Researcher: The target is a thioredoxin domain-containing protein from Neoptera.

Target sequence: MLRAIGKTTPLLMESILKKTLSLSACSPKSFVIKDHFDFDKKVINSDLPIVVNFHAEWCEPCKLLTPKLTELLDENPDIDLAIVDVDTNIDLVHLFEVKAVPAVLAFRNGVVVDKFIGLVDANMIEELIEKLLRKKRL

Starting binder: SKEYMRLMKEMTKRFFKELKKVQEERKKKGLPPLSYEEINKMYSRYLEEFMKELKEKGVSQSSQ

Backbone model:
């Protein structure tokens, strides 16, 4: 039967919260890009492969892609997710020729390795993830 | 360009209006809502038509 746990004490609740936070720490990092300098620091100079999701608040299709992308990246903690709002980052839109939203770019070692415009399906995202995780042997 | 972004906003608004209309018609018929893959196919057609129209009109992303 289901719901009935009722209550927790303050100390027990704190312990449960810490467990939940620990589980979330295994997920890929997600962050919002503020501007071009922030992009250079967090994406170009990242030691991890980064998936960059270009979106806008007026873009209803973007609201469908983001949950799918997040779901698939949750299984891959070695890939970060960066969010770029095209209305506040027009210079990045032009620089990477983001022709429409939503759009997904994949970066590794500061270089674009893939670019998709529109709603990407799960197969395309899985191929992108495999490409990003394909290690160069050093 | 500002015109390129304005046209894209218009296309996404038209897409969303049509999507809502389709989903309401399906609900009236007792059909399930469109799946993500079905919506993806619909939006892909809108994107293709949008990009063809811009190319034919000479509107480019980089012309500011």
């Amino acid at each position: 039967m289901l719901r009935a746990i009722g209550k927790t004490t303050p100390l027990l609740m704190e312990s449960i919260l810490k467990k939940t936070l620990s589980l979330s720490a295994c997920s890929p990092k997600s962050f919002v890009i503020k501007d071009h300098f922030d992009f250079d620091k967090k994406v170009i100079n990242s030691d991890l492969p980064i998936v960059v999701n270009f979106h806008a608040e007026w873009c209803e299709p973007c609201k469908l892609l983001t949950p799918k992308l997040t779901e698939l990246l949750d299984e891959n903690p070695d890939i970060d997710l960066a969010i770029v709002d095209v209305d506040t980052n027009i210079d990045l839109v032009h620089l990477f020729e983001v022709k429409a939203v939503p759009a997904v770019l994949a970066f590794r070692n500061g270089v674009v390795v893939d670019k998709f415009i529109g709603l990407v399906d799960a197969n395309m995202i899985e191929e992108l993830i495999e490409k990003l995780l394909r290690k160069k042997r050093l | 360009s500002k015109e390129y972004m304005r046209l894209m906003k218009e296309m996404t608004k038209r897409f969303f209006k049509e999507l809502k209309k389709v989903q309401e018609e399906r609900k009236k018929k007792g059909l399930p809502p469109l799946s993500y893959e079905e919506i993806n196919k619909m939006y892909s057609r809108y994107l293709e038509e949008f990009m063809k129209e811009l190319k034919e009109k000479g509107v480019s992303q980089s012309s500011q």

Modeller: Every structure and outcome here is a computed prediction, with nothing measured in an experiment.

Researcher: With the starting binder as the reference, what does T to H at position 12, in helix 1, do?

Modeller: It gives a large predicted loss. Threonine only grazes target W58, and the mutant has no reliable placement on the target, so the contacts don't explain why histidine fares badly in this background.

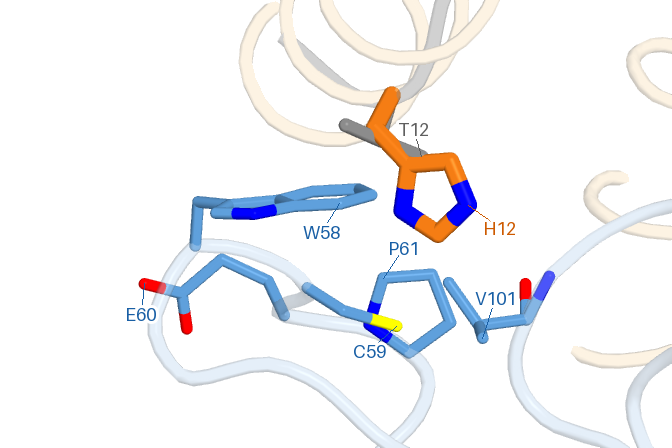
T to H at position 12, overlaid on the reference pose, with the old side chain gray, the new one orange, and target W58, C59, P61 and V101 blue. In every panel, a dashed line is a polar contact in that particular model; some don't hold up in repeat predictions, and the text doesn't count them.

Researcher: What about F to Y at position 16, Q to H at 61 and Q to Y at 64?

Modeller: Together they score below the reference. Binder F16 rests against target E60. In the binder's tail, Q61 lies against target E97 and K99 and hydrogen-bonds to the V98 backbone, while Q64 brushes target H94. The new contacts are uncertain, and no single replacement can be blamed.

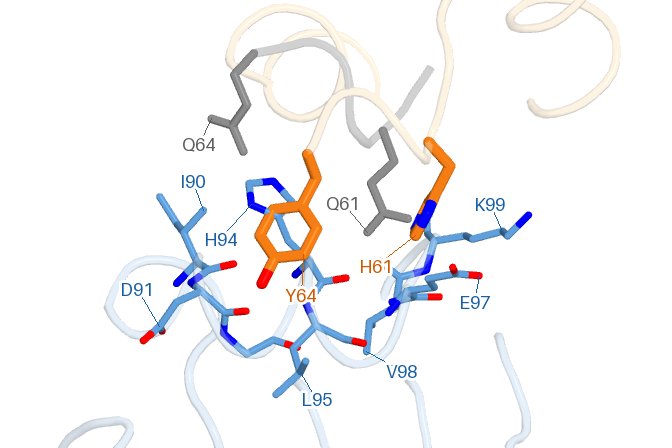
Q to H at position 61 and Q to Y at 64, overlaid on the reference pose near target H94, E97 and K99.

Researcher: And Y to P at position 43, in helix 2?

Modeller: That is computed to be unfavorable. The tyrosine covers target P61, G118 and L119 and hydrogen-bonds to the V101 backbone. No dependable pose emerges for proline, which cannot donate that bond and may distort the helix.

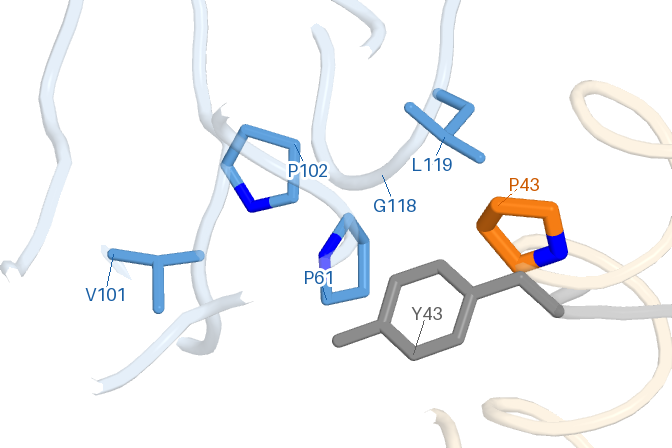
Y to P at position 43, overlaid on the reference pose near target P61, V101 and L119.

Researcher: How does M to Y at position 8, in helix 1, fare?

Modeller: It scores far below the reference. Methionine fits against target W58 and A100. The mutant's placement is unresolved, but a rigid aromatic ring may be too bulky there.

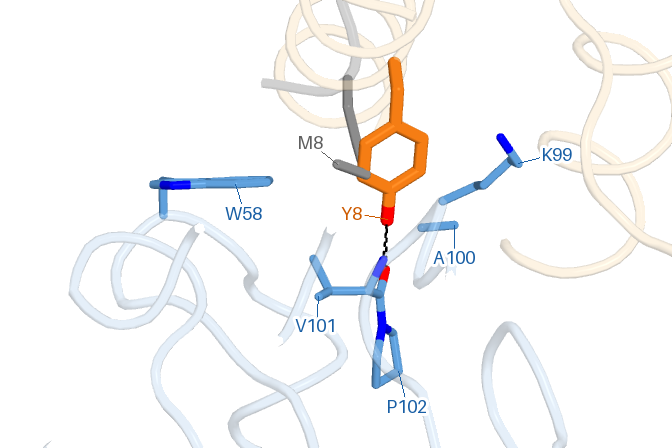
M to Y at position 8, with target W58 and A100.

Researcher: What of Y to K at position 43?

Modeller: The predicted loss is large, and the pose uncertain. Lysine presumably gives up the ring's packing and brings a charge to the nonpolar surface of target P61 and L119.

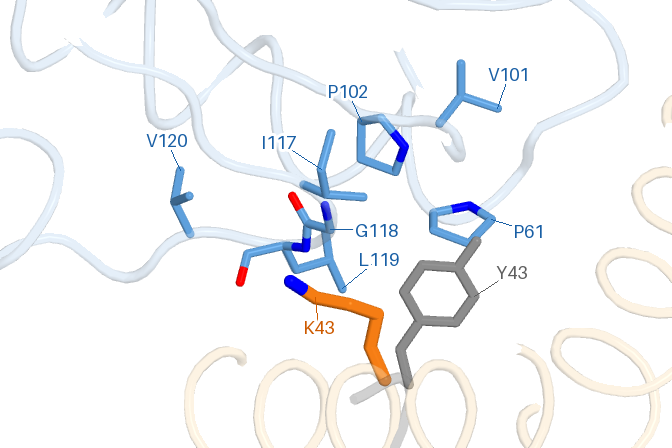
Y to K at position 43, overlaid on the reference pose near target P61, V101 and L119.

Researcher: Take K to Y at position 9, F to R at 16 and Y to S at 36.

Modeller: The combination is computed to be strongly unfavorable, with no settled pose. Binder K9 normally meets target W58, and F16 meets target E60. Y36, in helix 2, spans target L64, K68 and L119 and hydrogen-bonds to the V120 backbone. Serine is probably too short for that, though its effect isn't isolated.

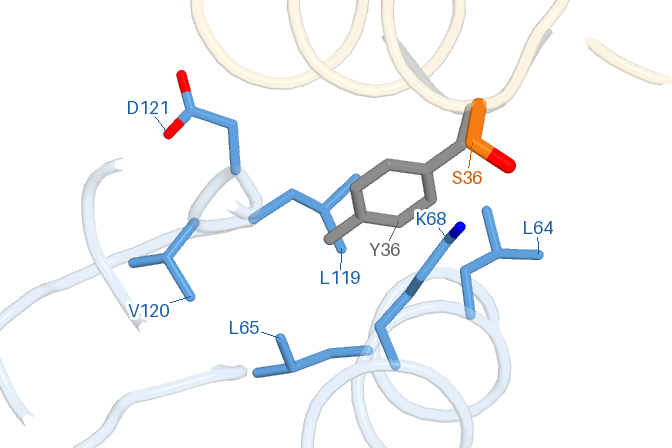
Y to S at position 36, overlaid on the reference pose near target L64, K68, L119 and V120.

Researcher: And I to M at position 39, in helix 2?

Modeller: It scores below the reference. Isoleucine sits against target L64. Methionine's contacts are unclear, but its flexible chain may fit less snugly than a branched one.

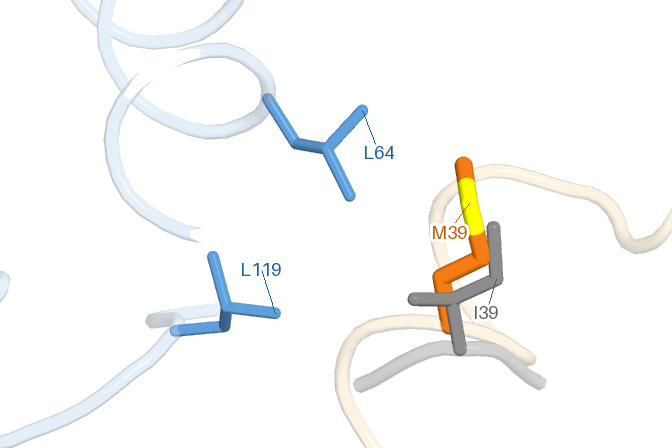
I to M at position 39, overlaid on the reference pose near target L64 and L119.

Researcher: What happens with T to F at position 12?

Modeller: A large predicted loss follows, with no trustworthy pose. Where threonine lightly touches target W58, phenylalanine brings a big ring with no hydrogen-bonding group, which may suit the site poorly.

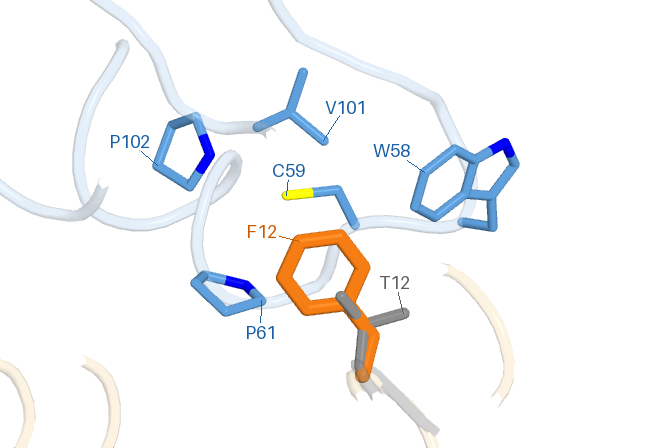
T to F at position 12, with target W58, P61 and V101.

Researcher: And L to Q at position 47, in helix 2?

Modeller: It is computed to be unfavorable. Leucine only skims target A100, I117 and G118, and the mutant cannot be placed reliably. A polar amide may be a poor match for that nonpolar patch.

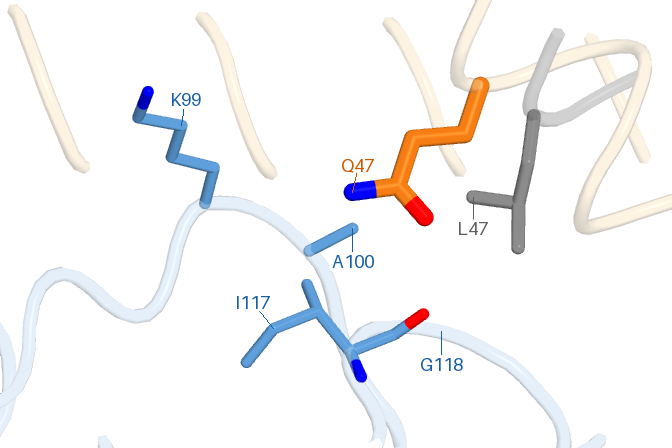
L to Q at position 47, with target A100, I117 and G118.

Researcher: What about F to A at position 16?

Modeller: It brings a large predicted gain and becomes the reference. Alanine contacts target E60, as phenylalanine does, so the contacts alone don't explain it. Perhaps removing a bulky ring beside that acidic residue lets helix 1 settle better.

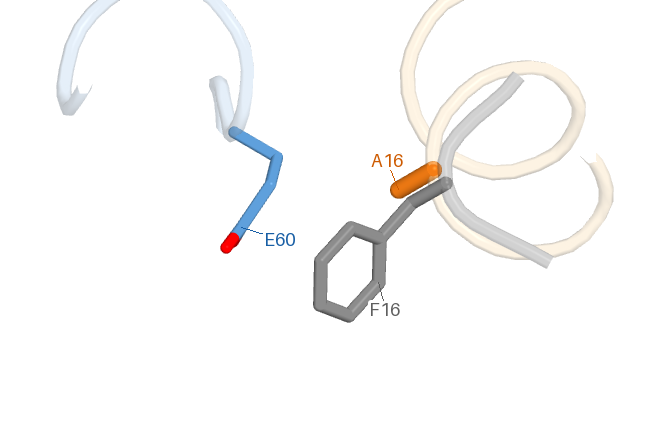
F to A at position 16, with target E60.

Researcher: With A16 kept, how do M to W at position 8, Y to I at 36 and N to L at 40 fare?

Modeller: They score far below the reference, without a credible pose. Tryptophan may crowd target W58 and A100, isoleucine lacks the hydroxyl to bond with target V120, and leucine alters a contact with target L119. Their shares cannot be separated.

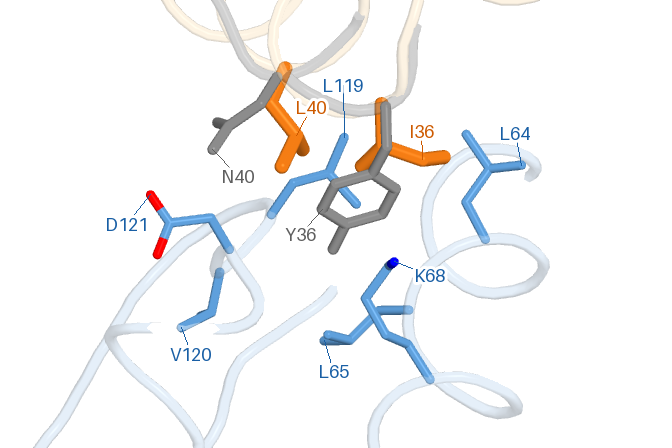
Y to I at position 36 and N to L at 40, overlaid on the reference pose near target L64, L119 and V120.

Researcher: And Y to F at position 43?

Modeller: That is a predicted loss. The ring still covers target P61, G118 and L119 and adds P102, while binder L47 gains target I117. However, the hydrogen bond to the target's V101 backbone disappears, suggesting that the hydroxyl is worth more than the extra packing.

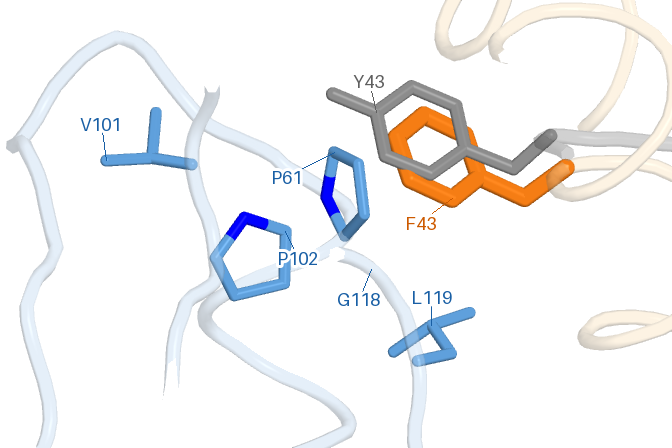
Y to F at position 43, with target P61, V101, P102 and L119.

Researcher: Consider Y to F at position 36, N to L at 40 and M to R at 51, all in helix 2.

Modeller: This mutant is computed to be strongly unfavorable, and its placement is uncertain. Phenylalanine cannot keep a side-chain bond to target V120, leucine replaces an amide beside target L119, and arginine puts positive charge where methionine meets target K99. Any of these could contribute.

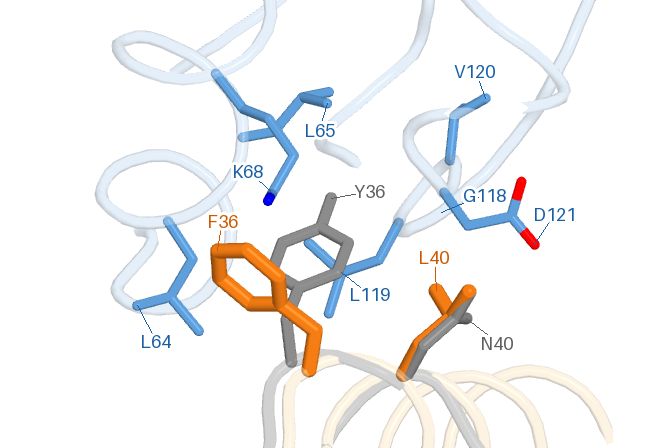
Y to F at position 36 and N to L at 40, overlaid on the reference pose near target K68, L119 and V120.

Researcher: What does T to H at position 12 do in the current reference?

Modeller: Here it gives a predicted gain and is carried forward. Threonine contacts only target W58, whereas histidine also reaches C59, P61 and V101 and hydrogen-bonds to the V101 backbone. Binder Y4 gains a bond to the target's V98 backbone and K9 a salt bridge with target D87, though M5 leaves target V86. The two histidine mutants differ only at position 16, so alanine there plausibly makes room for this arrangement.

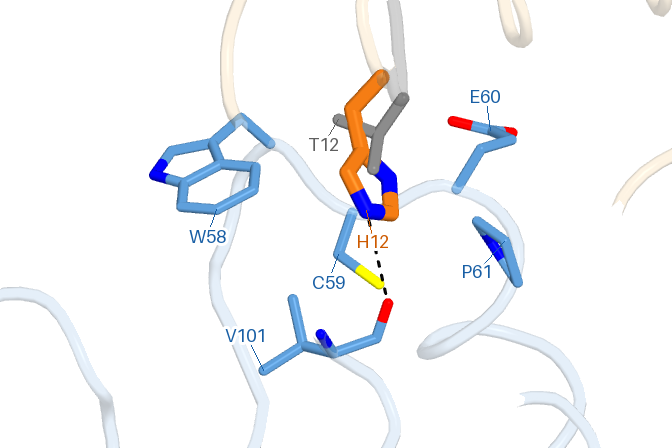
T to H at position 12, with target W58, C59, P61 and V101.

Researcher: How about K to L at position 9, F to W at 50 and Q to W at 61?

Modeller: The set scores far below the reference. Binder L9 keeps target W58 but loses the D87 salt bridge. W50 only grazes target K99 and A100, where F50 rests on A100. W61 spreads over the target but lacks glutamine's hydrogen bonds to V93, H94 and V98. Binder Y4 also loses its bond to target V98, and Y43 its contact with target G118. Lost polar pairing is a likely contributor.

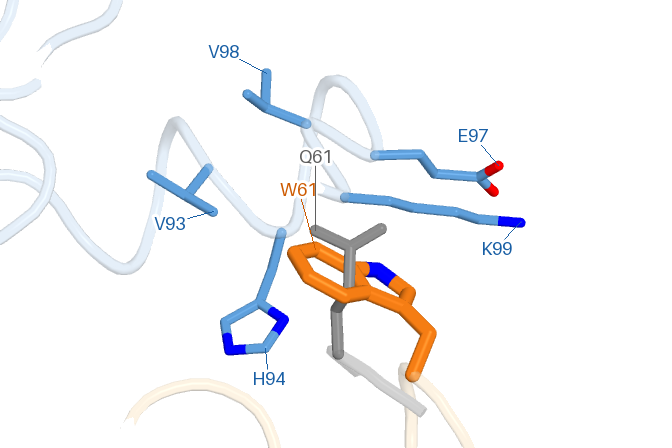
Q to W at position 61, with target V93, H94, E97, V98 and K99.

Researcher: And N to I at position 40?

Modeller: It scores about level with the reference, so N40 stays. Both side chains lie against target L119, and isoleucine's extra contact with D121 brings no evident benefit.

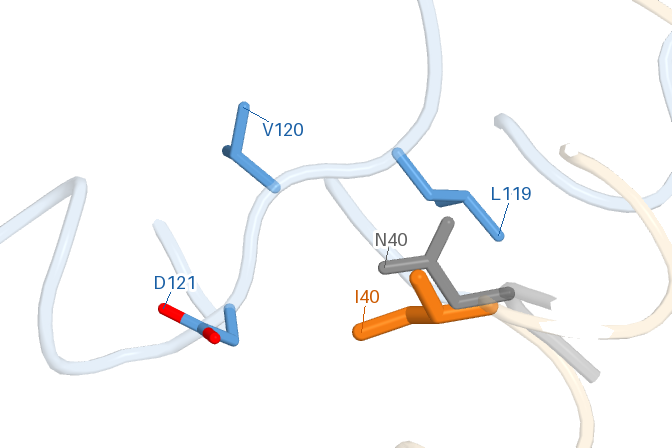
N to I at position 40, with target L119 and D121.

Researcher: What of M to L at position 8, E to K at 10 and Q to P at 61?

Modeller: They are computed to be favorable, and all three are kept. Binder L8 retains target W58 and A100, while position 10 has no steady contact before or after. Binder P61 gives up glutamine's hydrogen bonds and nestles against target V93, E97 and K99. Its neighbor S62 gains a hydrogen bond to target E97, although Y43 loses target G118. Proline may stiffen the tail usefully, but the credit belongs to the set.

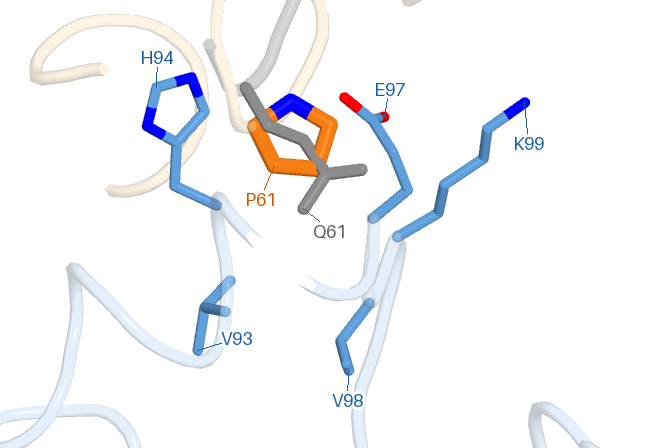
Q to P at position 61, with target V93, E97 and K99.

Researcher: Which design ranks highest overall?

Modeller: That mutant, which scores far above the start and carries L8, K10, H12, A16 and P61.

Its sequence: SKEYMRLLKKMHKRFAKELKKVQEERKKKGLPPLSYEEINKMYSRYLEEFMKELKEKGVSPSSQ

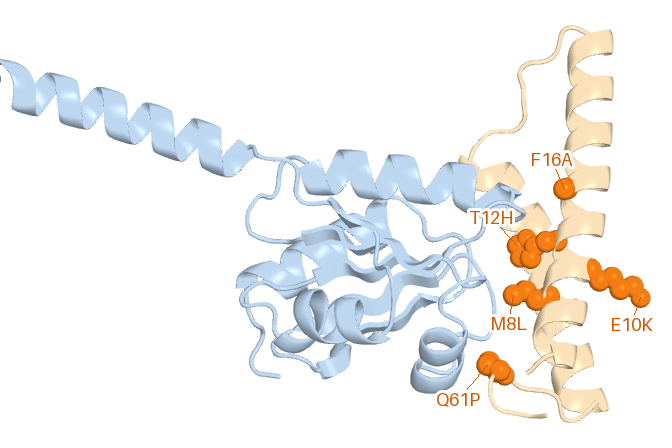
The whole final complex, with the target pale blue, the binder pale orange and side chains that differ from the start as orange spheres.

Researcher: What does this target want from a binder?

Modeller: The predictions favor nonpolar packing combined with hydrogen bonds to the target's loop backbones. On helix 1, that means Y4 bonding to target V98 and K99, an aliphatic residue at 8 against target W58, and K9 pairing with target D87. Histidine at 12 reaches target V101, but is favored with alanine at 16 and not with phenylalanine.

On helix 2, they favor tyrosines at 36 and 43, bonding to target V120 and V101, with the clearest evidence for the hydroxyl at 43. Nonpolar I39, L47, F50 and M51 complete that face, and position 40 accepts asparagine or isoleucine. In the tail, proline at 61 and serine at 62 sit against target E97.

The predictions argue against aromatic bulk at 8 or 16, phenylalanine at 12 alongside F16, methionine at 39, glutamine at 47, and giving up either helix 2 tyrosine at the interface.